User: The target is pyrroloquinoline quinone biosynthesis protein PqqD, from candidate division MSBL1.

Target sequence: MELSKHAKVRMEKFGAVIFDTLKEDVFTTNEQGAEIVQLLQNGKSQREIIEELTNRYDENHDDIASDVNNFLDELAEKEILVGVE

Starting antibody Fv, numbered sequentially along each chain: VH: EVQLQESGPSLVKPSQTLSLTCSVTGDTKTNVMRSWIRKFPGNKLEYMGYIIPDGITSYHPSLKSRISITRDTSKNQYYLQLNSVTTEDTATYYCARTIMEYWGQGTSVTVSS VL: DIVLTQSPATLSVTPGDSVSLSCRASQSVSDFLHWYQQKSHESPRLLIKYADELESGIPSRFSGSGSGTDFTLSINSVETEDFGMYFCQQSYTAPSTFGGGTKLEIK

Predicted structure:
């Protein structure tokens, strides 16, 4: 899975802005979503993202996994994330 | 056809508040960024800030204490307020959409006694 | 703030010439570099987005190249309507910034 070639990401203080250059739409996310997007830009898998965020934050693995999975599903619904199985 | 039009005073006195309106017609898209940019004498452009669909704003750090960008989505209007102006705020002010594929015509504002 | 340095400041050419305009960033902006044209008494017009993507409705004689810190706008066979100011803008790091411009004028 990877970001669409039409998705351009700009990091902001509040999180990130994702520009869809094909649909001319803007999608925004908070600081946690911005971290997930950065890991996607670095080629990380869903599993690697969950592991890295679990290690980074002293929080429950299943809660982090649920948040990551829900966010990735939202990105896939918006066609910002492609190659999802 | 998407059209943006700036309106407001052309002359403002120092220490007053500059208030401008961007009126948008022909644009039904709601998931867009609305920006304000200004061009100083001498052709220097400055990106002032933006507002996005969920109402979050982001401002140039040098303006953060005196700028406000707001909207009325029912009128498809976007507003710039710049407090405590000085002669250094004399510029042409533009509103724009998203990656600035659409710009308004610009409105010239002079700050002078 | 990221400084964008455009060169030359002025470029005098005859219609039919091909030209290249330079924009250099003080640090990498990836491909988040955009080019605008502004004629006297008009609003800026987006020409090239994301370094090399031609905006819809812009003539194919315009092209962009570059990544990171060094970017070029090329105009193949300048036409009389092309004279005016050209600006680059980075949108990679807040605050977004513009270059000082290049004036393209008739020789």
């Amino acid at each position: 899975m990877e970001l669409s070639k039409h998705a351009k990401v700009r990091m902001e203080k509040f999180g990130a802005v994702i520009f869809d250059t094909l649909k001319e739409d803007v999608f925004t996310t908070n600081e946690q979503g911005a971290e997930i997007v950065q890991l996607l830009q670095n080629g990380k898998s869903q599993r690697e993202i969950i592991e890295e965020l679990t290690n980074r934050y002293d929080e429950n693995h299943d809660d982090i996994a649920s948040d990551v999975n829900n966010f990735l599903d939202e990105l896939a619904e918006k066609e910002i994330l492609v190659g999802v199985e | 056809e998407v059209q943006l039009q700036e309106s407001g005073p052309s002359l403002v006195k120092p220490s007053q508040t500059l208030s401008l309106t961007c009126s948008v017609t022909g644009d039904t898209k709601t998931n867009v960024m609305r920006s304000w940019i200004r061009k100083f004498p001498g052709n220097k452009l400055e990106y002032m800030g933006y507002i996005i669909p969920d109402g979050i704003t982001s401002y140039h750090p040098s303006l953060k204490s005196r700028i406000s960008i707001t909207r009325d989505t029912s009128k498809n209007q976007y507003y710039l307020q710049l407090n405590s102006v000085t002669t250094e705020d004399t510029a042409t002010y533009y509103c724009a959409r998203t990656i600035m594929e659409y710009w308004g015509q610009g409105t010239s504002v002079t700050v002078s006694s | 703030d990221i400084v964008l340095t455009q060169s030359p400041a002025t470029l005098s050419v005859t219609p039919g010439d091909s030209v290249s305009l330079s924009c250099r960033a003080s640090q990498s902006v990836s491909d988040f570099l955009h080019w605008y044209q502004q004629k006297s008494h008009e609003s800026p017009r987006l020409l090239i987005k994301y370094a090399d993507e031609l905006e819809s409705g812009i003539p194919s004689r315009f092209s962009g190249s570059g990544s990171g810190t060094d970017f070029t706008l090329s105009i193949n066979s300048v036409e009389t309507e092309d004279f005016g100011m050209y600006f680059c803008q980075q949108s990679y790091t807040a605050p977004s910034t513009f270059g000082g411009g290049t004036k393209l004028e008739i020789k």

Expert: Every structure and binding outcome here comes from computation rather than experiment.

User: The first trial makes four replacements: heavy-chain K to R at position 29 and Y to V at position 50, and light-chain Y to R at position 50 and A to T at position 94. Heavy-chain K29 hydrogen-bonds to the target's K23 backbone, lies against E24 and forms a salt bridge with D25. Heavy-chain Y50 hydrogen-bonds to target E12, which light-chain A94 grazes, and light-chain Y50 rests on target K8 and T21. Would binding be weaker or stronger?

Expert: Weaker, by prediction, with no reliable pose. Losing both tyrosines may strip away useful surface, but no single replacement can be blamed. The starting Fv remains the working design.

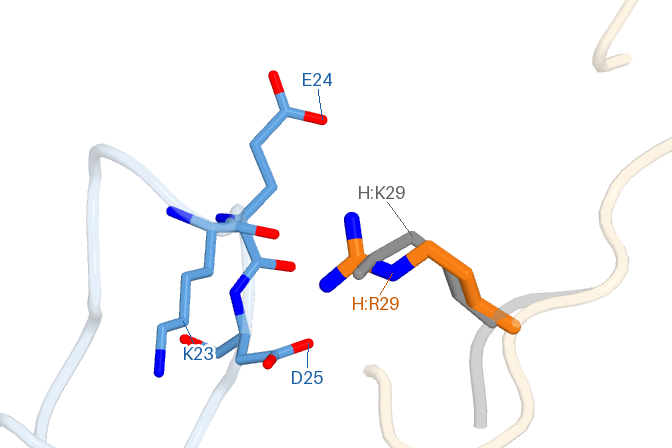
Heavy-chain K to R at position 29, overlaid on the earlier pose near target K23, E24 and D25, with the old side chain gray, the new one orange and target residues blue. Here and below, any dashes link polar atoms that lie close in one sampled model; the description keeps to bonds found in a majority of the models.

User: Next come heavy-chain K to E at position 29 and T to Y at position 98. T98, in CDR-H3, sits against target F19 and V26. Does the pair weaken or strengthen the grip?

Expert: It weakens the predicted grip, and the pose is uncertain. Glutamate may be repelled by target E24 and D25, and tyrosine may be too bulky. Neither is kept.

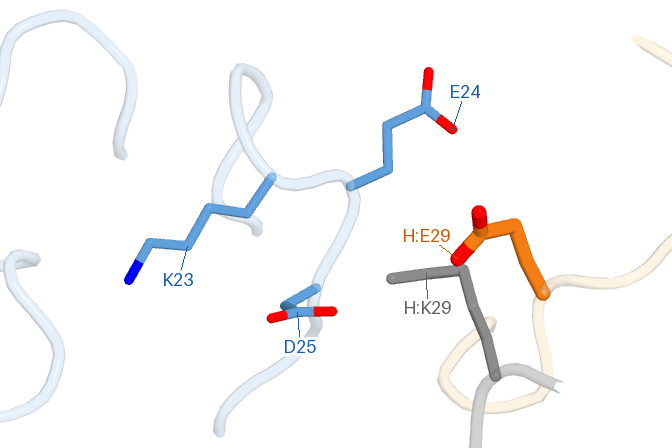
Heavy-chain K to E at position 29, with target K23, E24 and D25.

User: Heavy-chain N31, in CDR-H1, touches target D25 and makes a backbone-to-backbone hydrogen bond with V26. Would N to V at position 31 hurt?

Expert: Yes, it's predicted to hurt, and no dependable pose emerges. Valine has the same backbone bonding groups, but its branched, nonpolar side chain may fit poorly beside target D25. N31 stays.

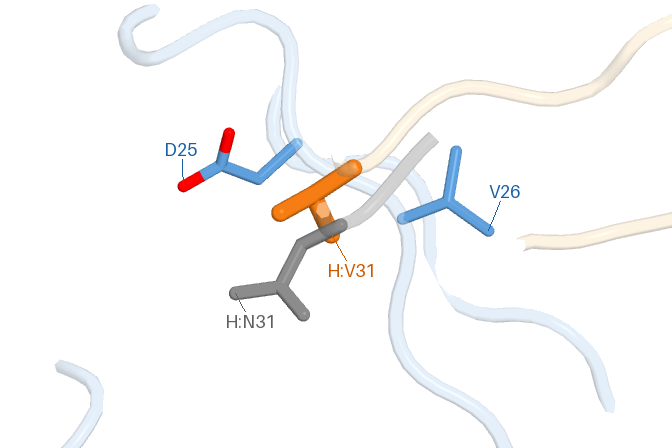
Heavy-chain N to V at position 31, with target D25 and V26.

User: Heavy-chain S58, in CDR-H2, only brushes target E12. Is S to A at position 58 harmful or helpful?

Expert: Neither, the prediction suggests. Alanine makes no lasting target contact, so the hydroxyl probably contributes little. The working design is unchanged.

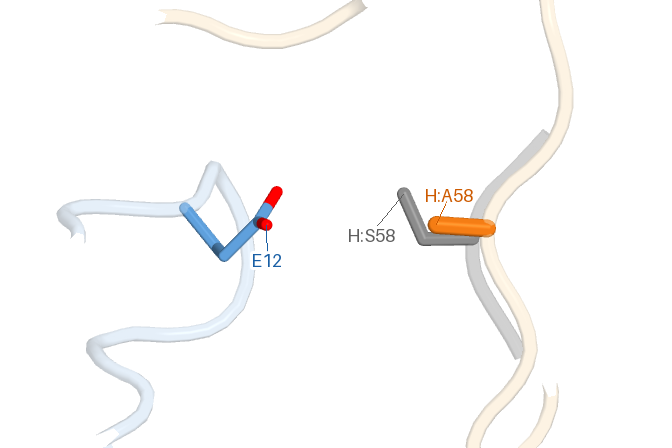
Heavy-chain S to A at position 58, with target E12.

User: Heavy-chain D54 hydrogen-bonds to target T28, and light-chain E53, in CDR-L2, skims target K8 and T21. Is binding preserved with heavy-chain D to N at position 54 and light-chain E to I at position 53?

Expert: Preserved and improved, as modelled, and both enter the working design. N54 only grazes target T28, but I53 settles against T21. Heavy-chain Y50 gains a hydrogen bond to target R10, heavy-chain P53 meets V26, and light-chain K49 bonds to the T21 backbone, although heavy-chain K29 loses its salt bridge. Shedding two negative charges near an acidic patch may help, as may nonpolar contact with T21, but the shares cannot be separated.

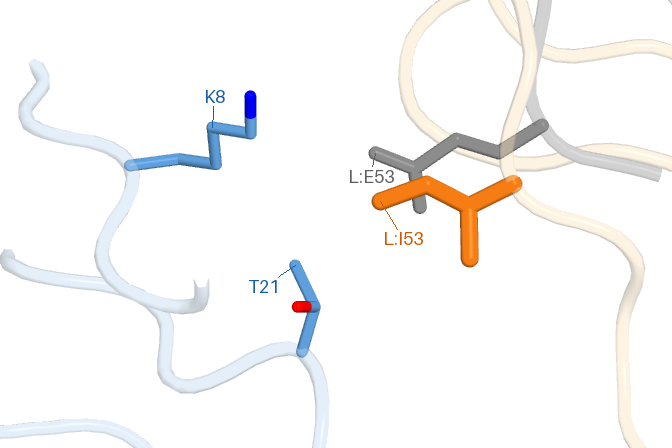
Light-chain E to I at position 53, with target K8 and T21.

User: Heavy-chain I56 rests on target F14, and light-chain Y50 on target K8 and T21. Do heavy-chain I to M at position 56 and light-chain Y to A at position 50 improve recognition?

Expert: No, predicted recognition is about the same, and neither is adopted. M56 still covers F14, while A50 hardly reaches its neighbors. Heavy-chain T98 picks up contact with target E24 and D25, perhaps offsetting losses such as the heavy-chain R97 salt bridge to E24.

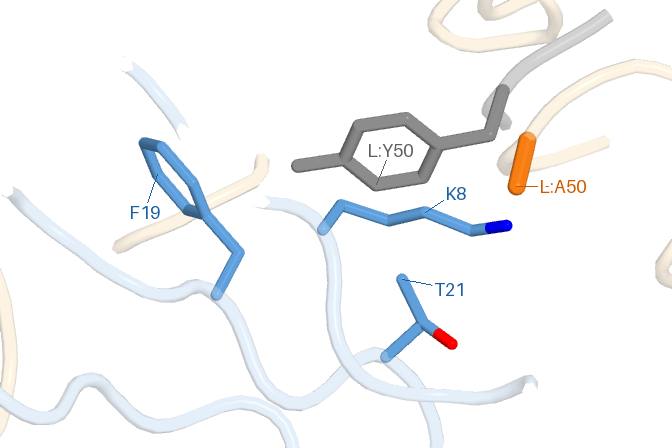
Light-chain Y to A at position 50, with target K8, F19 and T21.

User: Light-chain D31, in CDR-L1, forms a salt bridge with target K8. Would D to W at position 31 bind weaker or stronger?

Expert: Much weaker, the prediction says, with no trustworthy pose. Tryptophan removes the charge pairing and adds considerable bulk, either of which could explain it. D31 stays.

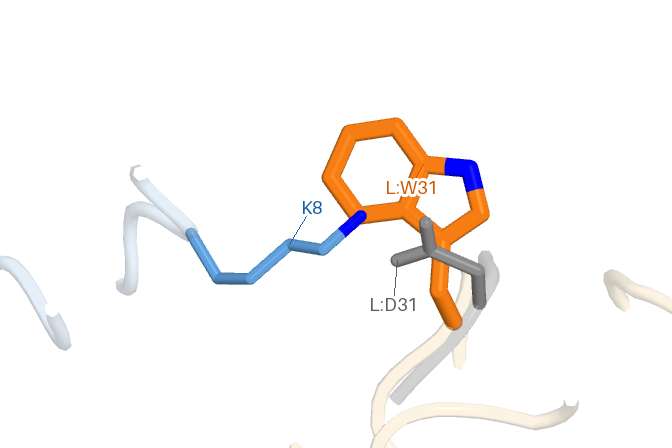
Light-chain D to W at position 31, with target K8.

User: In the working design, heavy-chain K29 still hydrogen-bonds to the target's K23 backbone. Does K to Y at position 29 weaken or strengthen the grip?

Expert: It weakens the computed grip. Tyrosine makes only glancing contact with K23, and light-chain I53 comes off target T21. Lysine is retained, its flexible, positive tip apparently suiting this backbone and the acids alongside.

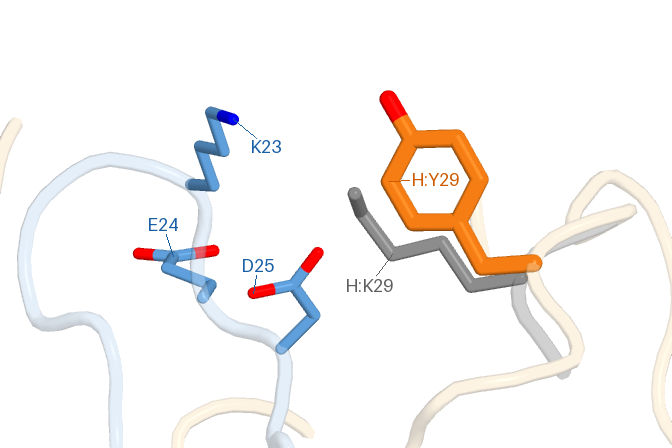
Heavy-chain K to Y at position 29, with target K23, E24 and D25.

User: Heavy-chain T98 now leans on target F19. Would T to G at position 98 hurt?

Expert: Yes, it's expected to hurt, and the pose is unresolved. Glycine has no side chain to fill the space and may loosen the loop, so it is dropped.

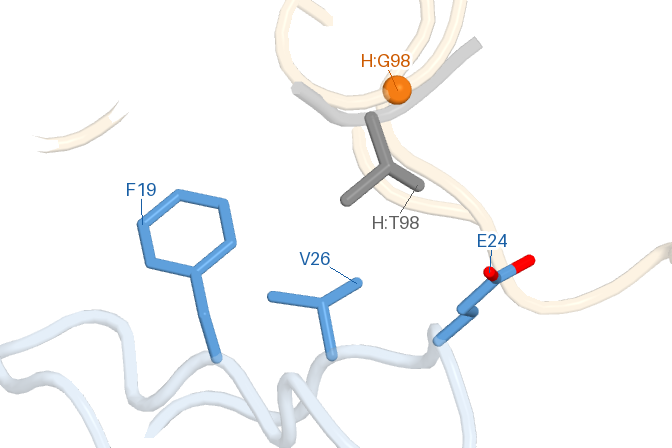
Heavy-chain T to G at position 98, with target F19, E24 and V26.

User: Its neighbor, heavy-chain I99, also lies against target F19. Is I to V at position 99 harmful or helpful?

Expert: Very helpful, by prediction, and it joins the working design. Valine itself holds no steady contact. Heavy-chain K29 regains its salt bridge to target D25 and T98 returns to V26, while heavy-chain Y50 loses its bond to E12. One carbon fewer may let the loop seat better, though the contacts don't fully explain so large a gain.

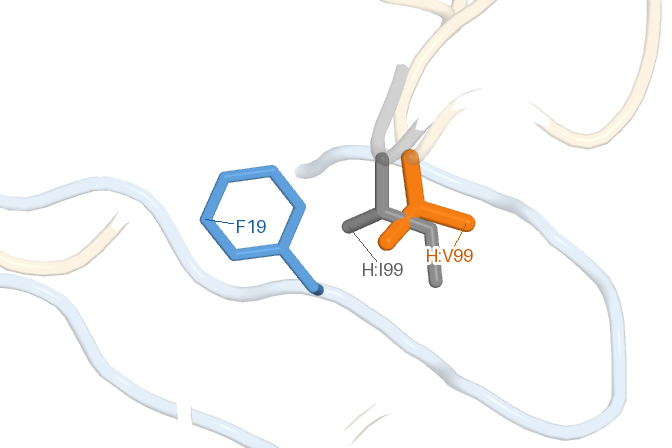
Heavy-chain I to V at position 99, with target F19.

User: Heavy-chain T98 touches target F19 and V26, and heavy-chain E101 lies against target E24, a like charge. Is binding preserved with T to M at position 98 and E to R at position 101?

Expert: No, predicted binding falls sharply, leaving no credible pose. Two longer side chains may crowd CDR-H3, but this trial cannot tell their effects apart. Both are discarded.

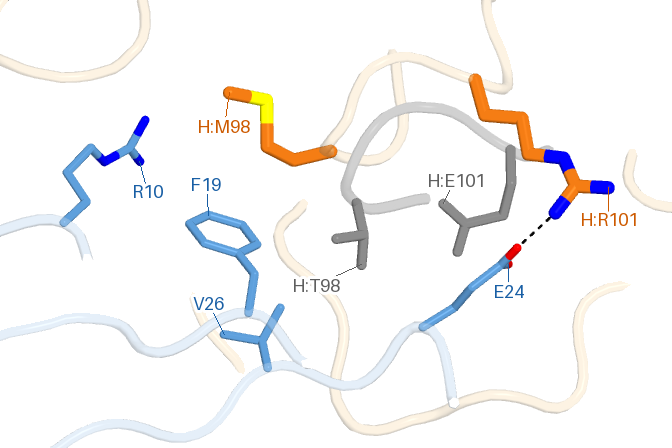
Heavy-chain T to M at position 98 and E to R at position 101, with target R10, F19, E24 and V26.

User: Light-chain L33, in CDR-L1, has no regular target contact. Does L to F at position 33 improve recognition?

Expert: No, modelled recognition is essentially unaffected. Phenylalanine stays clear of the target too, which probably explains it. L33 remains.

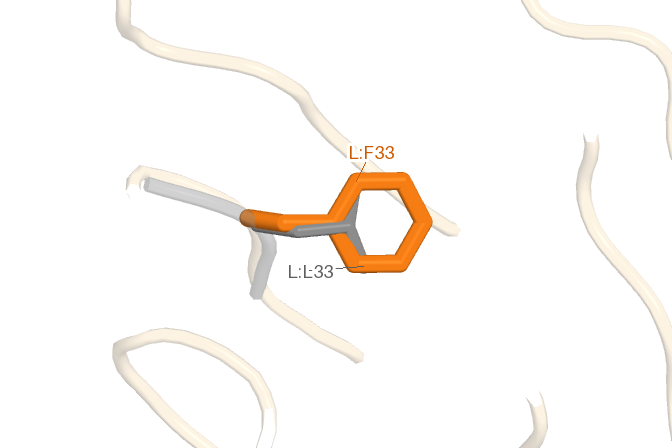
Light-chain L to F at position 33, with no target residue close enough to draw.

User: What about heavy-chain E to R at position 101 alone, at that spot beside target E24? Weaker or stronger?

Expert: Far weaker, as computed. Arginine does form a salt bridge with E24, but light-chain K49 loses its own bridge to E24, and light-chain K49 and I53 both stop nestling against target T21. Arginine seems to compete with an existing partner, so one attractive pair costs several contacts. E101 stays.

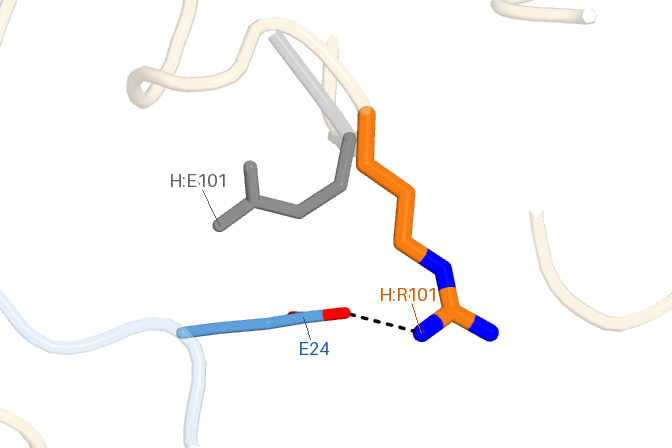
Heavy-chain E to R at position 101, with target E24.

User: Now take heavy-chain I to L at position 52 and T to N at position 98, with light-chain Y to F at position 50 and P to S at position 95. I52 touches target F14 and T28, T98 touches F19 and V26, and light-chain Y50 covers K8, F19 and T21. P95 has no stable contact. Do these weaken or strengthen the grip?

Expert: They strengthen the predicted grip, and all four pass into the working design. L52 additionally reaches target V17, and N98 hydrogen-bonds to the E24 backbone while staying against V26. F50 keeps the tyrosine's contacts, and S95 makes none. Heavy-chain N31 gains target F27 and V99 meets F19, while heavy-chain R97 loses its bridge to E24. Fuller nonpolar contact and the backbone bond are plausible causes, though neither is isolated.

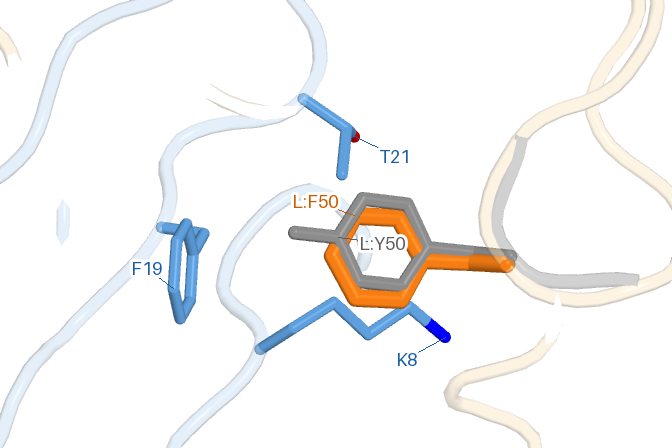
Light-chain Y to F at position 50, with target K8, F19 and T21.

User: Heavy-chain N54 now rests on target T28, and light-chain F50 on K8, F19 and T21. Would heavy-chain N to S at position 54 with light-chain F to L at position 50 hurt?

Expert: Yes, they're predicted to hurt badly, and neither is kept. Serine scarcely reaches T28, and leucine misses F19. Heavy-chain N31 and P53 lose target F27 and V26, heavy-chain Y50 switches from R10 to E12, and R97 regains E24. The binder may be shifting as a whole. Since alanine was tolerated at light-chain position 50 in an earlier pair, the lost ring may not be the full explanation.

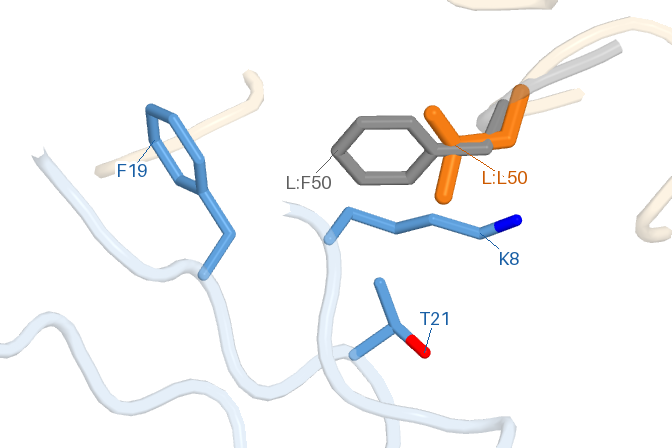
Light-chain F to L at position 50, with target K8, F19 and T21.

User: Consider heavy-chain N to H at position 54, beside target T28, with light-chain K to T at position 49, T to F at position 93 and A to N at position 94. Framework residue K49 bonds to the target's T21 backbone and bridges to E24. T93 grazes target R10, and A94 grazes R10 and E12. Harmful or helpful?

Expert: Harmful, the prediction indicates, so the working design stands. H54 keeps T28, F93 still only skims R10, and light-chain N94 and heavy-chain Y50 gain hydrogen bonds to E12. However, T49 loses hold of the target, and heavy-chain K29, N31 and N98 lose contacts with D25, F27 and V26 respectively. Removing K49 is a likely cause, though it is not tested alone.

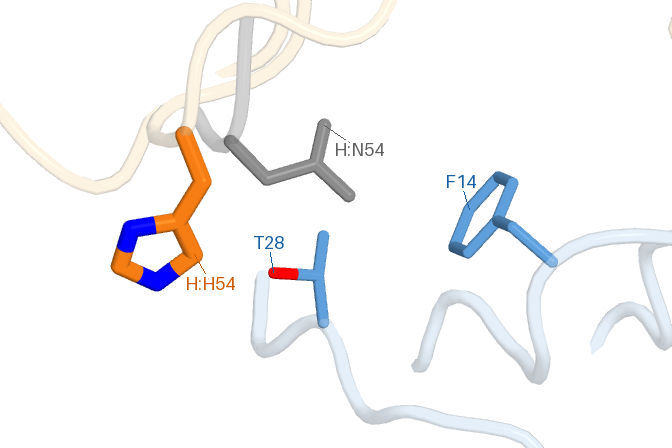
Heavy-chain N to H at position 54, with target F14 and T28.

User: Which design is best overall, and what does this target want?

Expert: The best carries heavy-chain L52, N54, N98 and V99, and light-chain F50, I53 and S95. It is predicted to bind far better than the start, with a confidently modelled interface.

Its sequence is: VH: EVQLQESGPSLVKPSQTLSLTCSVTGDTKTNVMRSWIRKFPGNKLEYMGYILPNGITSYHPSLKSRISITRDTSKNQYYLQLNSVTTEDTATYYCARNVMEYWGQGTSVTVSS VL: DIVLTQSPATLSVTPGDSVSLSCRASQSVSDFLHWYQQKSHESPRLLIKFADILESGIPSRFSGSGSGTDFTLSINSVETEDFGMYFCQQSYTASSTFGGGTKLEIK

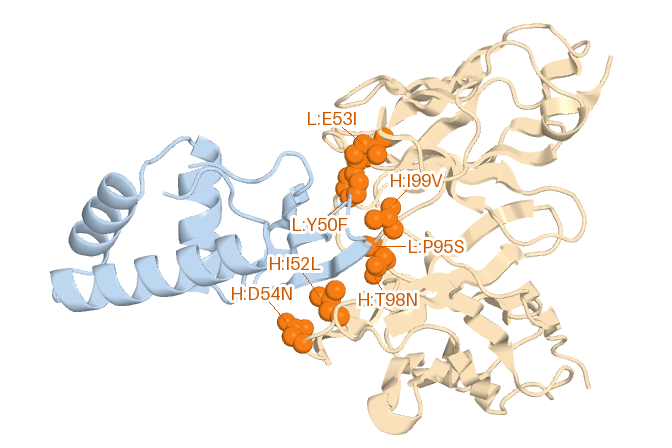
The final complex, with the target pale blue, the binder pale orange and side chains that differ from the start as orange spheres.

The predictions favor well-fitted nonpolar cover for the target's F14, V17, F19, T21 and V26, supplied by heavy-chain M33, L52, P53, I56 and V99 and light-chain F32, F50 and I53. Among these, valine in place of isoleucine at heavy-chain position 99 is the one isolated gain.

Around that surface, they favor specific polar partners: light-chain D31 for target K8, heavy-chain K29 for the K23 backbone and D25, light-chain K49 for the T21 backbone and E24, and heavy-chain Y50 for R10. Heavy-chain N31 and N98 hold the target's backbone at V26 and E24, and a neutral asparagine at heavy-chain position 54 sits against T28. Several of these preferences rest on combined replacements or modelled contacts alone.

They disfavor tryptophan at light-chain position 31 and, in the heavy chain, tyrosine at 29, valine at 31, and glycine or possibly large side chains at 98. They also warn against arginine at heavy-chain position 101, where a new salt bridge comes at the expense of those already holding the target.